Biochemist: The target is the C-terminal helicase domain of human DDX59, a probable ATP-dependent RNA helicase: NVRQIILWVEDPAKKKKLFEILNDKKLFKPPVLVFVDCKLGADLLSEAVQKITGLKSISIHSEKSQIERKNILKGLLEGDYEVVVSTGVLGRGLDLISVRLVVNFDMPSSMDEYVHQIGRVGRLGQNGTAITFINNNSKRLFWDIAKRVKPTGSILPPQLLNSP

The starting nanobody, numbered sequentially like the target, is: EVQLLESGGGEVQPGGSLRLSCAASGFTLYFSPMSWYRQAPGKQREWVSTILREFPPRYAESVKGRFTISRDNAKNTLYLQMSSLRAEDTAVYYCATDPSGRSSGFRPEDEDYWGQGTLVTVKP

All structures and outcomes here are model predictions, untested by experiment.

What happens with the binder swaps L52H, S103Q and S104H?

Structural biologist: In CDR2, L52 rests against target L40 and L44. In CDR3, S103 grazes target K39 and E63, while S104 leans on that lysine. Computed binding goes down sharply, and no reliable pose emerges. A polar histidine may suit the leucines poorly, but its effect isn't isolated.

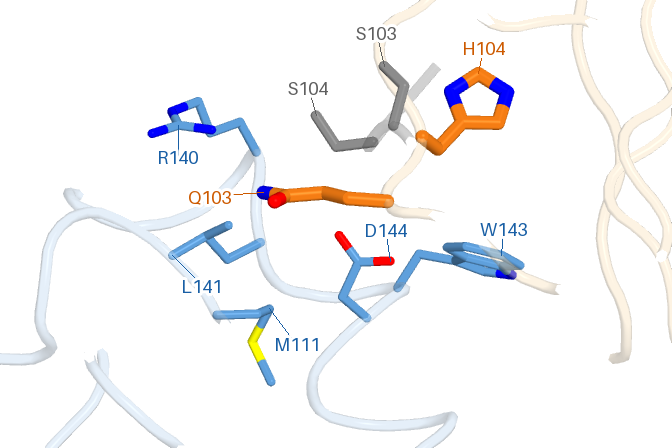
S104H and S103Q near target R140, L141 and W143, with the old binder overlaid on the new pose, old side chains gray, new ones orange and target residues blue. In every panel, a dashed line is a polar contact in that particular model; the description keeps to bonds found in a majority of the models.

Biochemist: How about E54Y, F55R and S104N?

Structural biologist: Binder E54 touches target P12 and makes a backbone hydrogen bond to K15. F55 nestles against target K15, L44 and L45, and S104 meets target K39. This candidate is far less likely to bind, by the model, which cannot place it confidently. I suspect F55R, which puts a positive charge beside a lysine and two leucines.

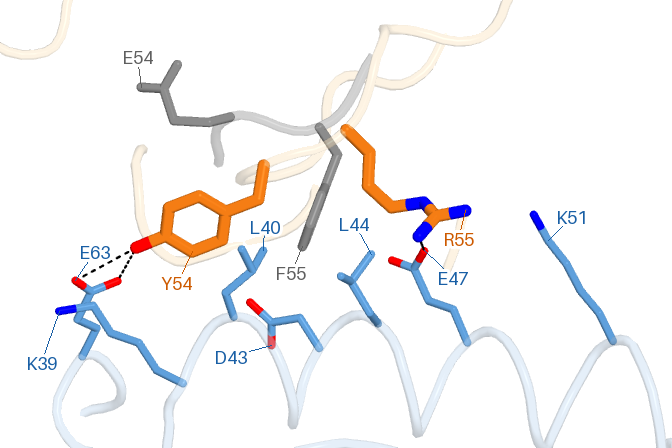
F55R and E54Y near target L40, L44 and E47, with the old binder overlaid on the new pose.

Biochemist: And E54G, R58K and R102Y?

Structural biologist: E54 contacts target P12 and K15, R58 lies on target L44 and pairs with E47, and R102 makes a backbone hydrogen bond to target K39. By the score, the result is far inferior to the start. Its pose is uncertain, though glycine could loosen CDR2 and tyrosine may fit badly at 102.

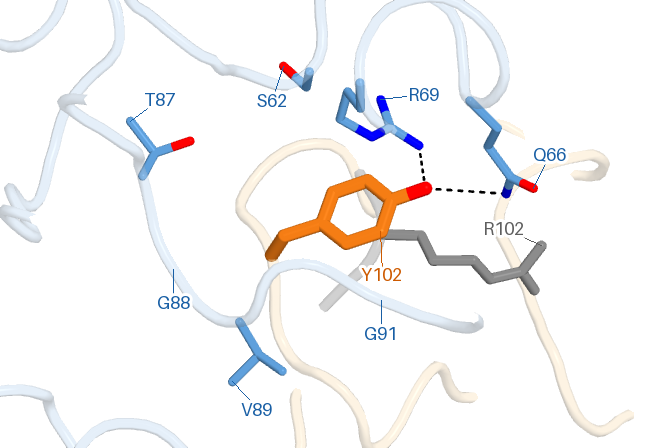
R102Y near target S62, Q66 and R69, with the old binder overlaid on the new pose.

Biochemist: What do Y30I, L52N and R107H do?

Structural biologist: Y30 in CDR1 touches target D11, L52 covers target L40 and L44, and R107 in CDR3 forms a salt bridge with target E63. Computed binding goes down steeply, leaving no trustworthy contacts. Another polar residue at 52 suggests that the leucines prefer a hydrophobic partner, although the other swaps could contribute.

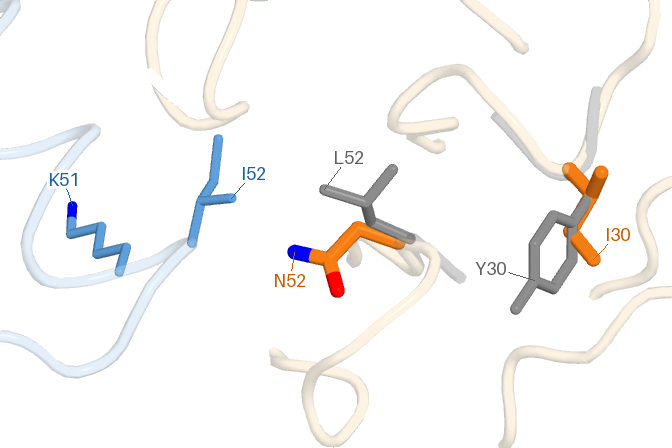
L52N and Y30I near target K51 and I52, with the old binder overlaid on the new pose.

Biochemist: What about L52I, E54F and R107K?

Structural biologist: The old residues meet the target at L40 and L44, P12 and K15, and E63, respectively. Computed binding is about unchanged, so the start remains the best design so far. I52 keeps only target L40, F54 spreads over target D11, P12, K15 and F105, and K107 has no steady partner. Gains and losses may cancel.

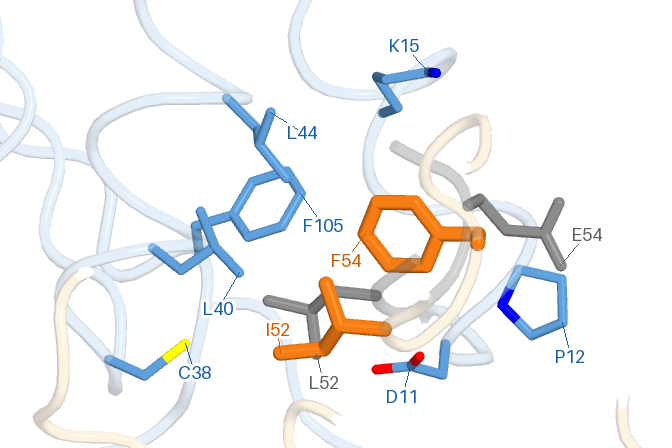
E54F and L52I with target D11, P12, K15, L40 and F105.

Biochemist: And Y30W, R102W and S104H?

Structural biologist: Y30 sits against target D11, while R102 and S104 both engage target K39. The model rates this candidate much less likely to bind and finds no convincing pose. The bulky rings may crowd the interface.

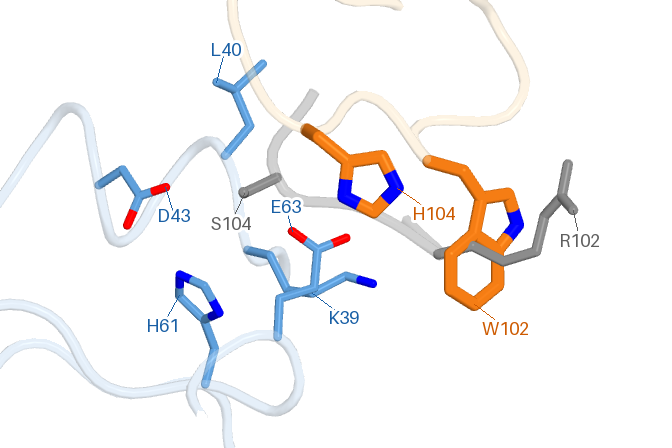
S104H and R102W with target K39, L40 and E63.

Biochemist: How do L52I, E54Y and S104T fare?

Structural biologist: L52 touches the target's leucines, E54 its P12 and K15, and S104 its K39. Computed binding goes up, making this the best design so far. I52 holds target L40, and T104 retains target K39. Y54 lies against target D11, K14, F105 and D106, hydrogen-bonds to K14 and D106, and keeps the backbone bond to K15.

Elsewhere, binder Y30 and R53 gain a hydrogen bond and a salt bridge to target D11, while R58 loses its salt bridge and F31 and P33 lose some packing. Tyrosine's ring and hydroxyl plausibly suit this partly aromatic, partly charged site, but the three swaps share the credit.

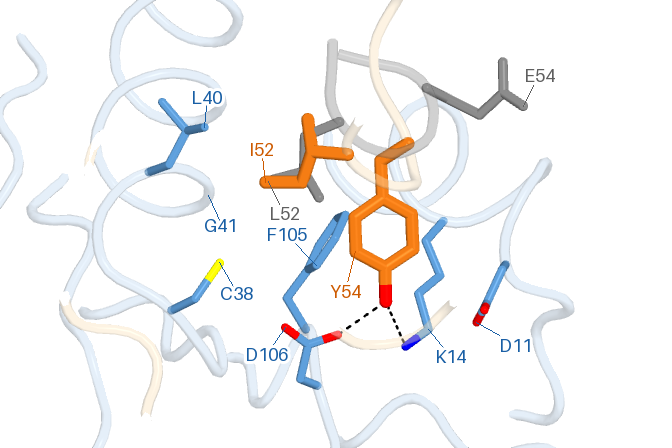
E54Y and L52I with target K14, L40, F105 and D106.

Biochemist: With those carried forward, what about F31L, P33L and R58W?

Structural biologist: F31, P33 and R58 rest on target N137, C38 and L44, respectively. The combination is markedly inferior by the score, with no dependable pose. Losing the ring at 31 or adding bulk at 33 or 58 might spoil the fit.

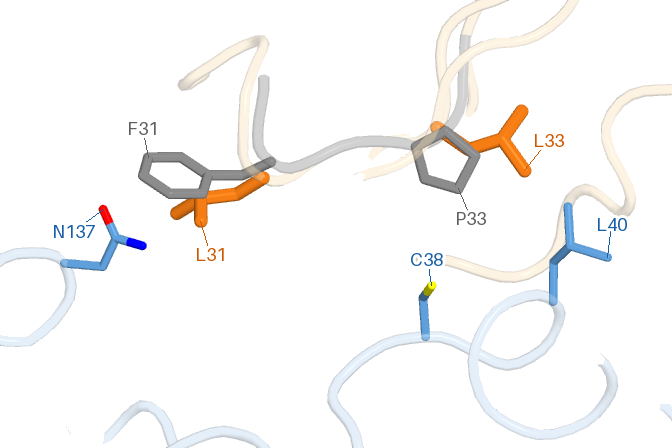
P33L and F31L with target C38, L40 and N137.

Biochemist: What follows from I52Y, F55L and G101N?

Structural biologist: I52 meets target L40, F55 covers target K15, L44 and L45, and G101 shares a backbone-to-backbone hydrogen bond with target K39. Computed binding goes far down, and the placement is unresolved. Reshaping the hydrophobic pair may disrupt packing, or CDR3 may need glycine's backbone freedom.

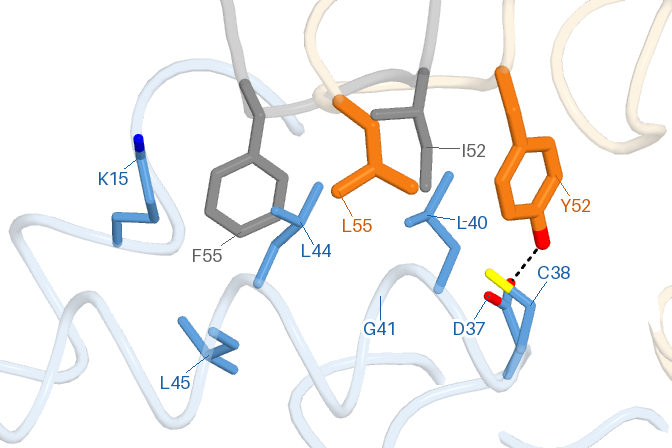
F55L and I52Y with target K15, L40, L44 and L45.

Biochemist: And R58E, G101Q and R102Y?

Structural biologist: R58 lies on target L44, G101 bonds to target K39, and R102 now only brushes target K39 and E63. By the model, binding is much less likely. No pose is secure, but replacing G101 and putting a ring at 102 both recur among the poor candidates, so either could be responsible.

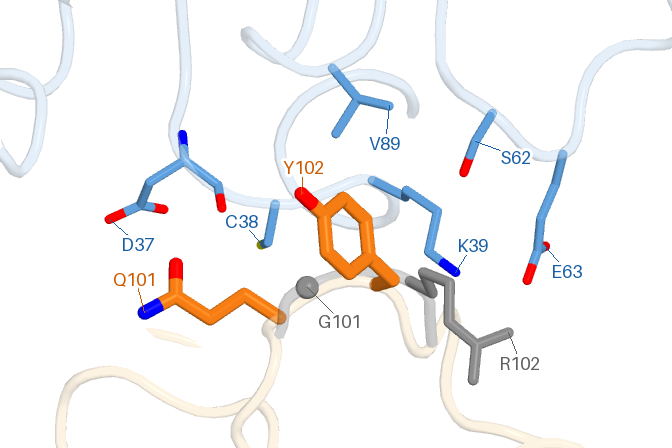
R102Y and G101Q with target K39, S62 and E63.

Biochemist: What does R102E do alone?

Structural biologist: It reverses the charge of that arginine skimming target K39 and E63. Computed binding goes up slightly, and the swap is kept. E102 lies against target K39, forms a salt bridge and a backbone hydrogen bond with it, and hydrogen-bonds to target S62. Binder F106 also settles on target L40. An acid probably complements the lysine better than another positive charge does.

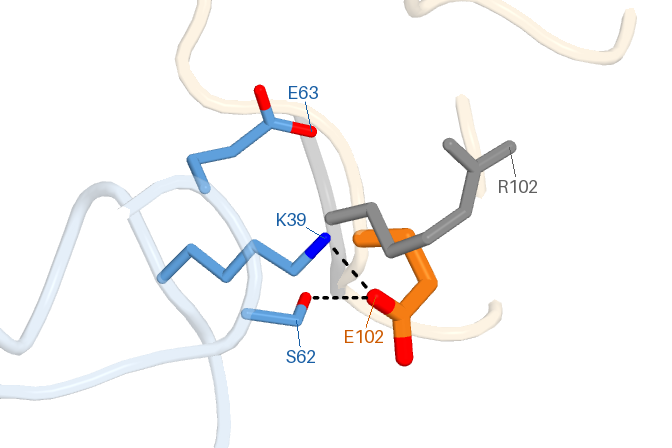
R102E with target K39, S62 and E63.

Biochemist: And E102Y from there?

Structural biologist: That replaces the glutamate holding target K39 and S62. The candidate is far inferior by the score and lacks a credible pose. Here the swap is isolated: tyrosine cannot make the salt bridge, and since arginine was only slightly behind glutamate, the ring itself probably fits poorly too.

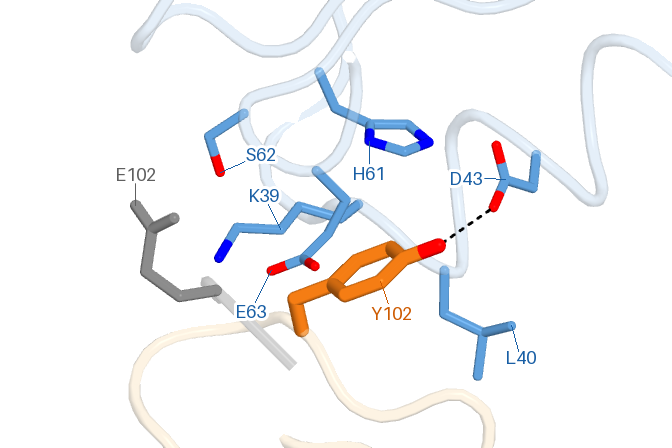
E102Y with target K39, S62 and E63.

Biochemist: What about D110N?

Structural biologist: D110 in CDR3 sits near target E63, another negative charge. Computed binding stays roughly level, so D110 is retained. N110 makes only glancing contact with that glutamate, and the repulsion it removes was perhaps minor.

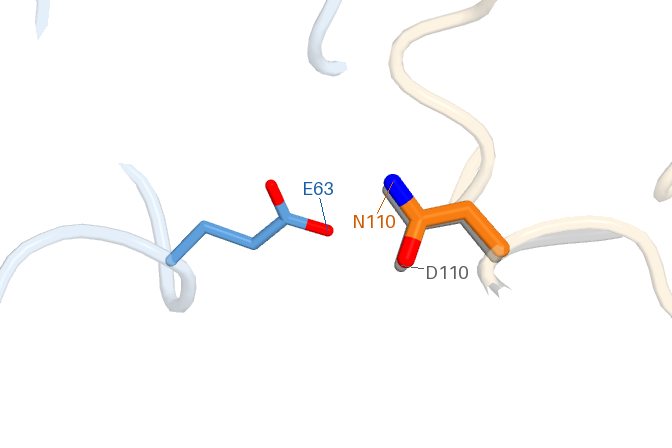
D110N with target E63.

Biochemist: How do F31L, Y54D and F55E turn out?

Structural biologist: F31 touches target N137, Y54 bonds to target K14, K15 and D106, and F55 covers target K15, L44 and L45. Computed binding goes down heavily, with no clear docking arrangement. Three rings disappear, and the new acids probably suit neither the target's aspartates nor its leucines.

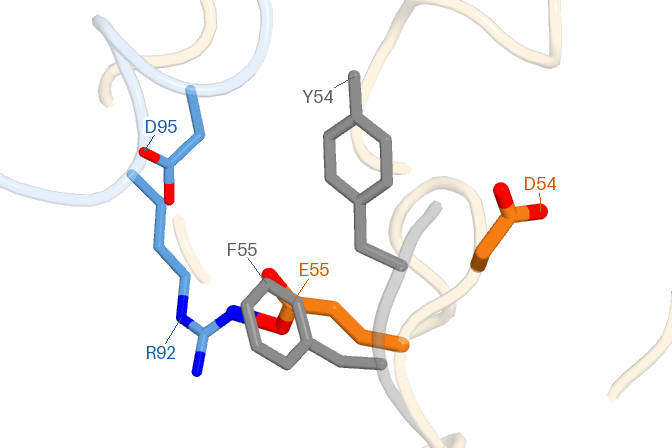
Y54D and F55E near target R92 and D95, with the old binder overlaid on the new pose.

Biochemist: And Y54M, R58L and E102Y?

Structural biologist: Y54 occupies the site around target K14 and D106, R58 touches target L44, and E102 holds target K39 and S62. This one is far less likely to bind, by the model, and its pose is doubtful. E102Y was damaging alone, so we learn little about the other two.

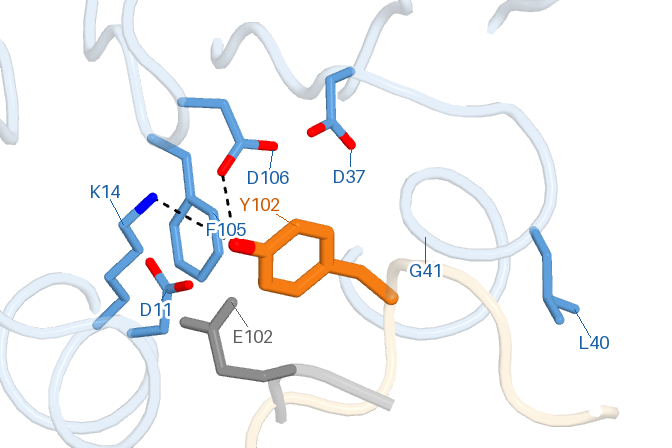
E102Y near target D11, K14 and D106, with the old binder overlaid on the new pose.

Biochemist: What of R53S, R58M and E102Q?

Structural biologist: R53 forms salt bridges with target D11, D37 and D106, R58 meets target L44, and E102 pairs with target K39. By the score it is greatly inferior, without a settled pose. Neutralizing both 53 and 102 plausibly removes charge pairs that orient the loops.

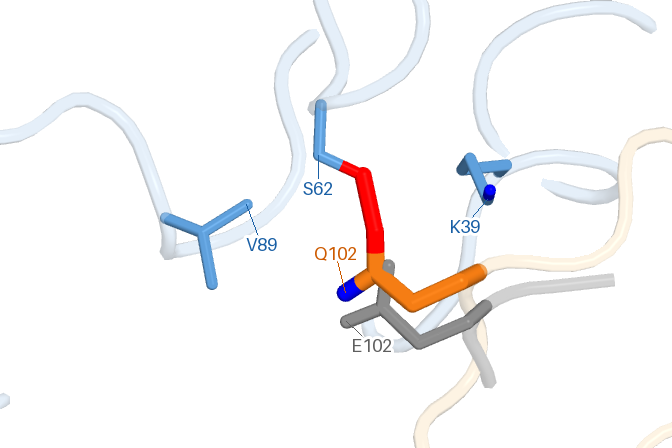
E102Q with target K39, S62 and V89.

Biochemist: What happens with Y54F alone?

Structural biologist: It removes the hydroxyl from the tyrosine that hydrogen-bonds to target K14 and D106. Computed binding goes down sharply, and the pose becomes unreliable. Those bonds probably matter greatly here. Phenylalanine was tolerated earlier, but it replaced glutamate in a different background.

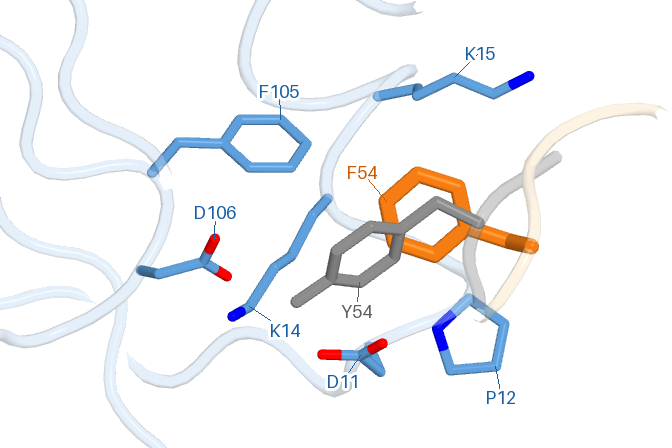
Y54F with target D11, K14, F105 and D106.

Biochemist: And P33V, R53K and R58L?

Structural biologist: P33 now only grazes target C38 and L40, R53 bridges target D11, D37 and D106, and R58 rests on target L44. This candidate is far superior by the score, and all three swaps are kept. V33 presses against target L40, K53 pairs only with target D37, and L58 scarcely reaches target L40 and L44. Valine's hydrophobic packing may help, but no swap is isolated, and the contacts don't explain so large a gain.

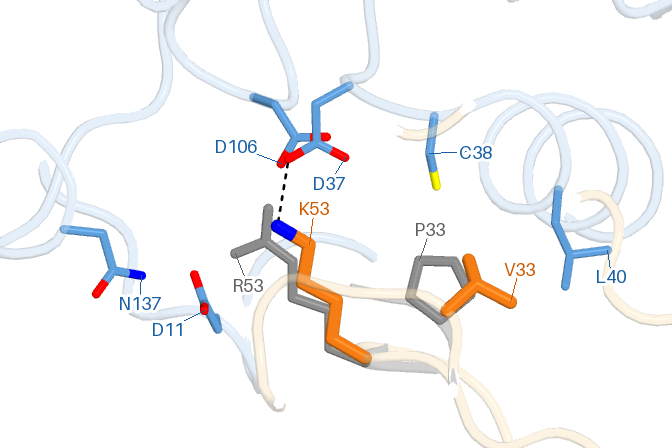
R53K and P33V with target D11, D37, L40 and D106.

Biochemist: Which design is best overall?

Structural biologist: That one, carrying P33V, L52I, R53K, E54Y, R58L, R102E and S104T. By the model, it is far more likely to bind than the start: EVQLLESGGGEVQPGGSLRLSCAASGFTLYFSVMSWYRQAPGKQREWVSTIIKYFPPLYAESVKGRFTISRDNAKNTLYLQMSSLRAEDTAVYYCATDPSGESTGFRPEDEDYWGQGTLVTVKP

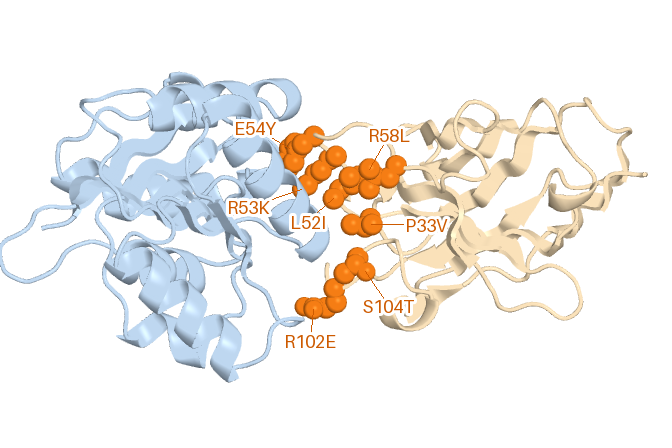
The final complex, with the target pale blue, the binder pale orange and side chains that differ from the start as orange spheres.

Biochemist: So what does this target want from a binder?

Structural biologist: The predictions favor tyrosine at binder position 54, hydrogen-bonding to target K14 and D106, and, more modestly, glutamate at 102, facing target K39 and S62. Single swaps support both.

Less directly, they favor hydrophobic V33, I52, F55 and F106 over the target's helical patch of L40, L44 and L45, a positive residue at 53 opposite target D37, and glycine at 101 against the backbone of target K39. Binder Y30 and F31 add aromatic contacts with target D11 and N137.

They argue against tyrosine at 102 and against losing the hydroxyl at 54. Polar or bulky residues at 52, charges at 55 and replacements for G101 also look risky, though that evidence comes only from combined swaps.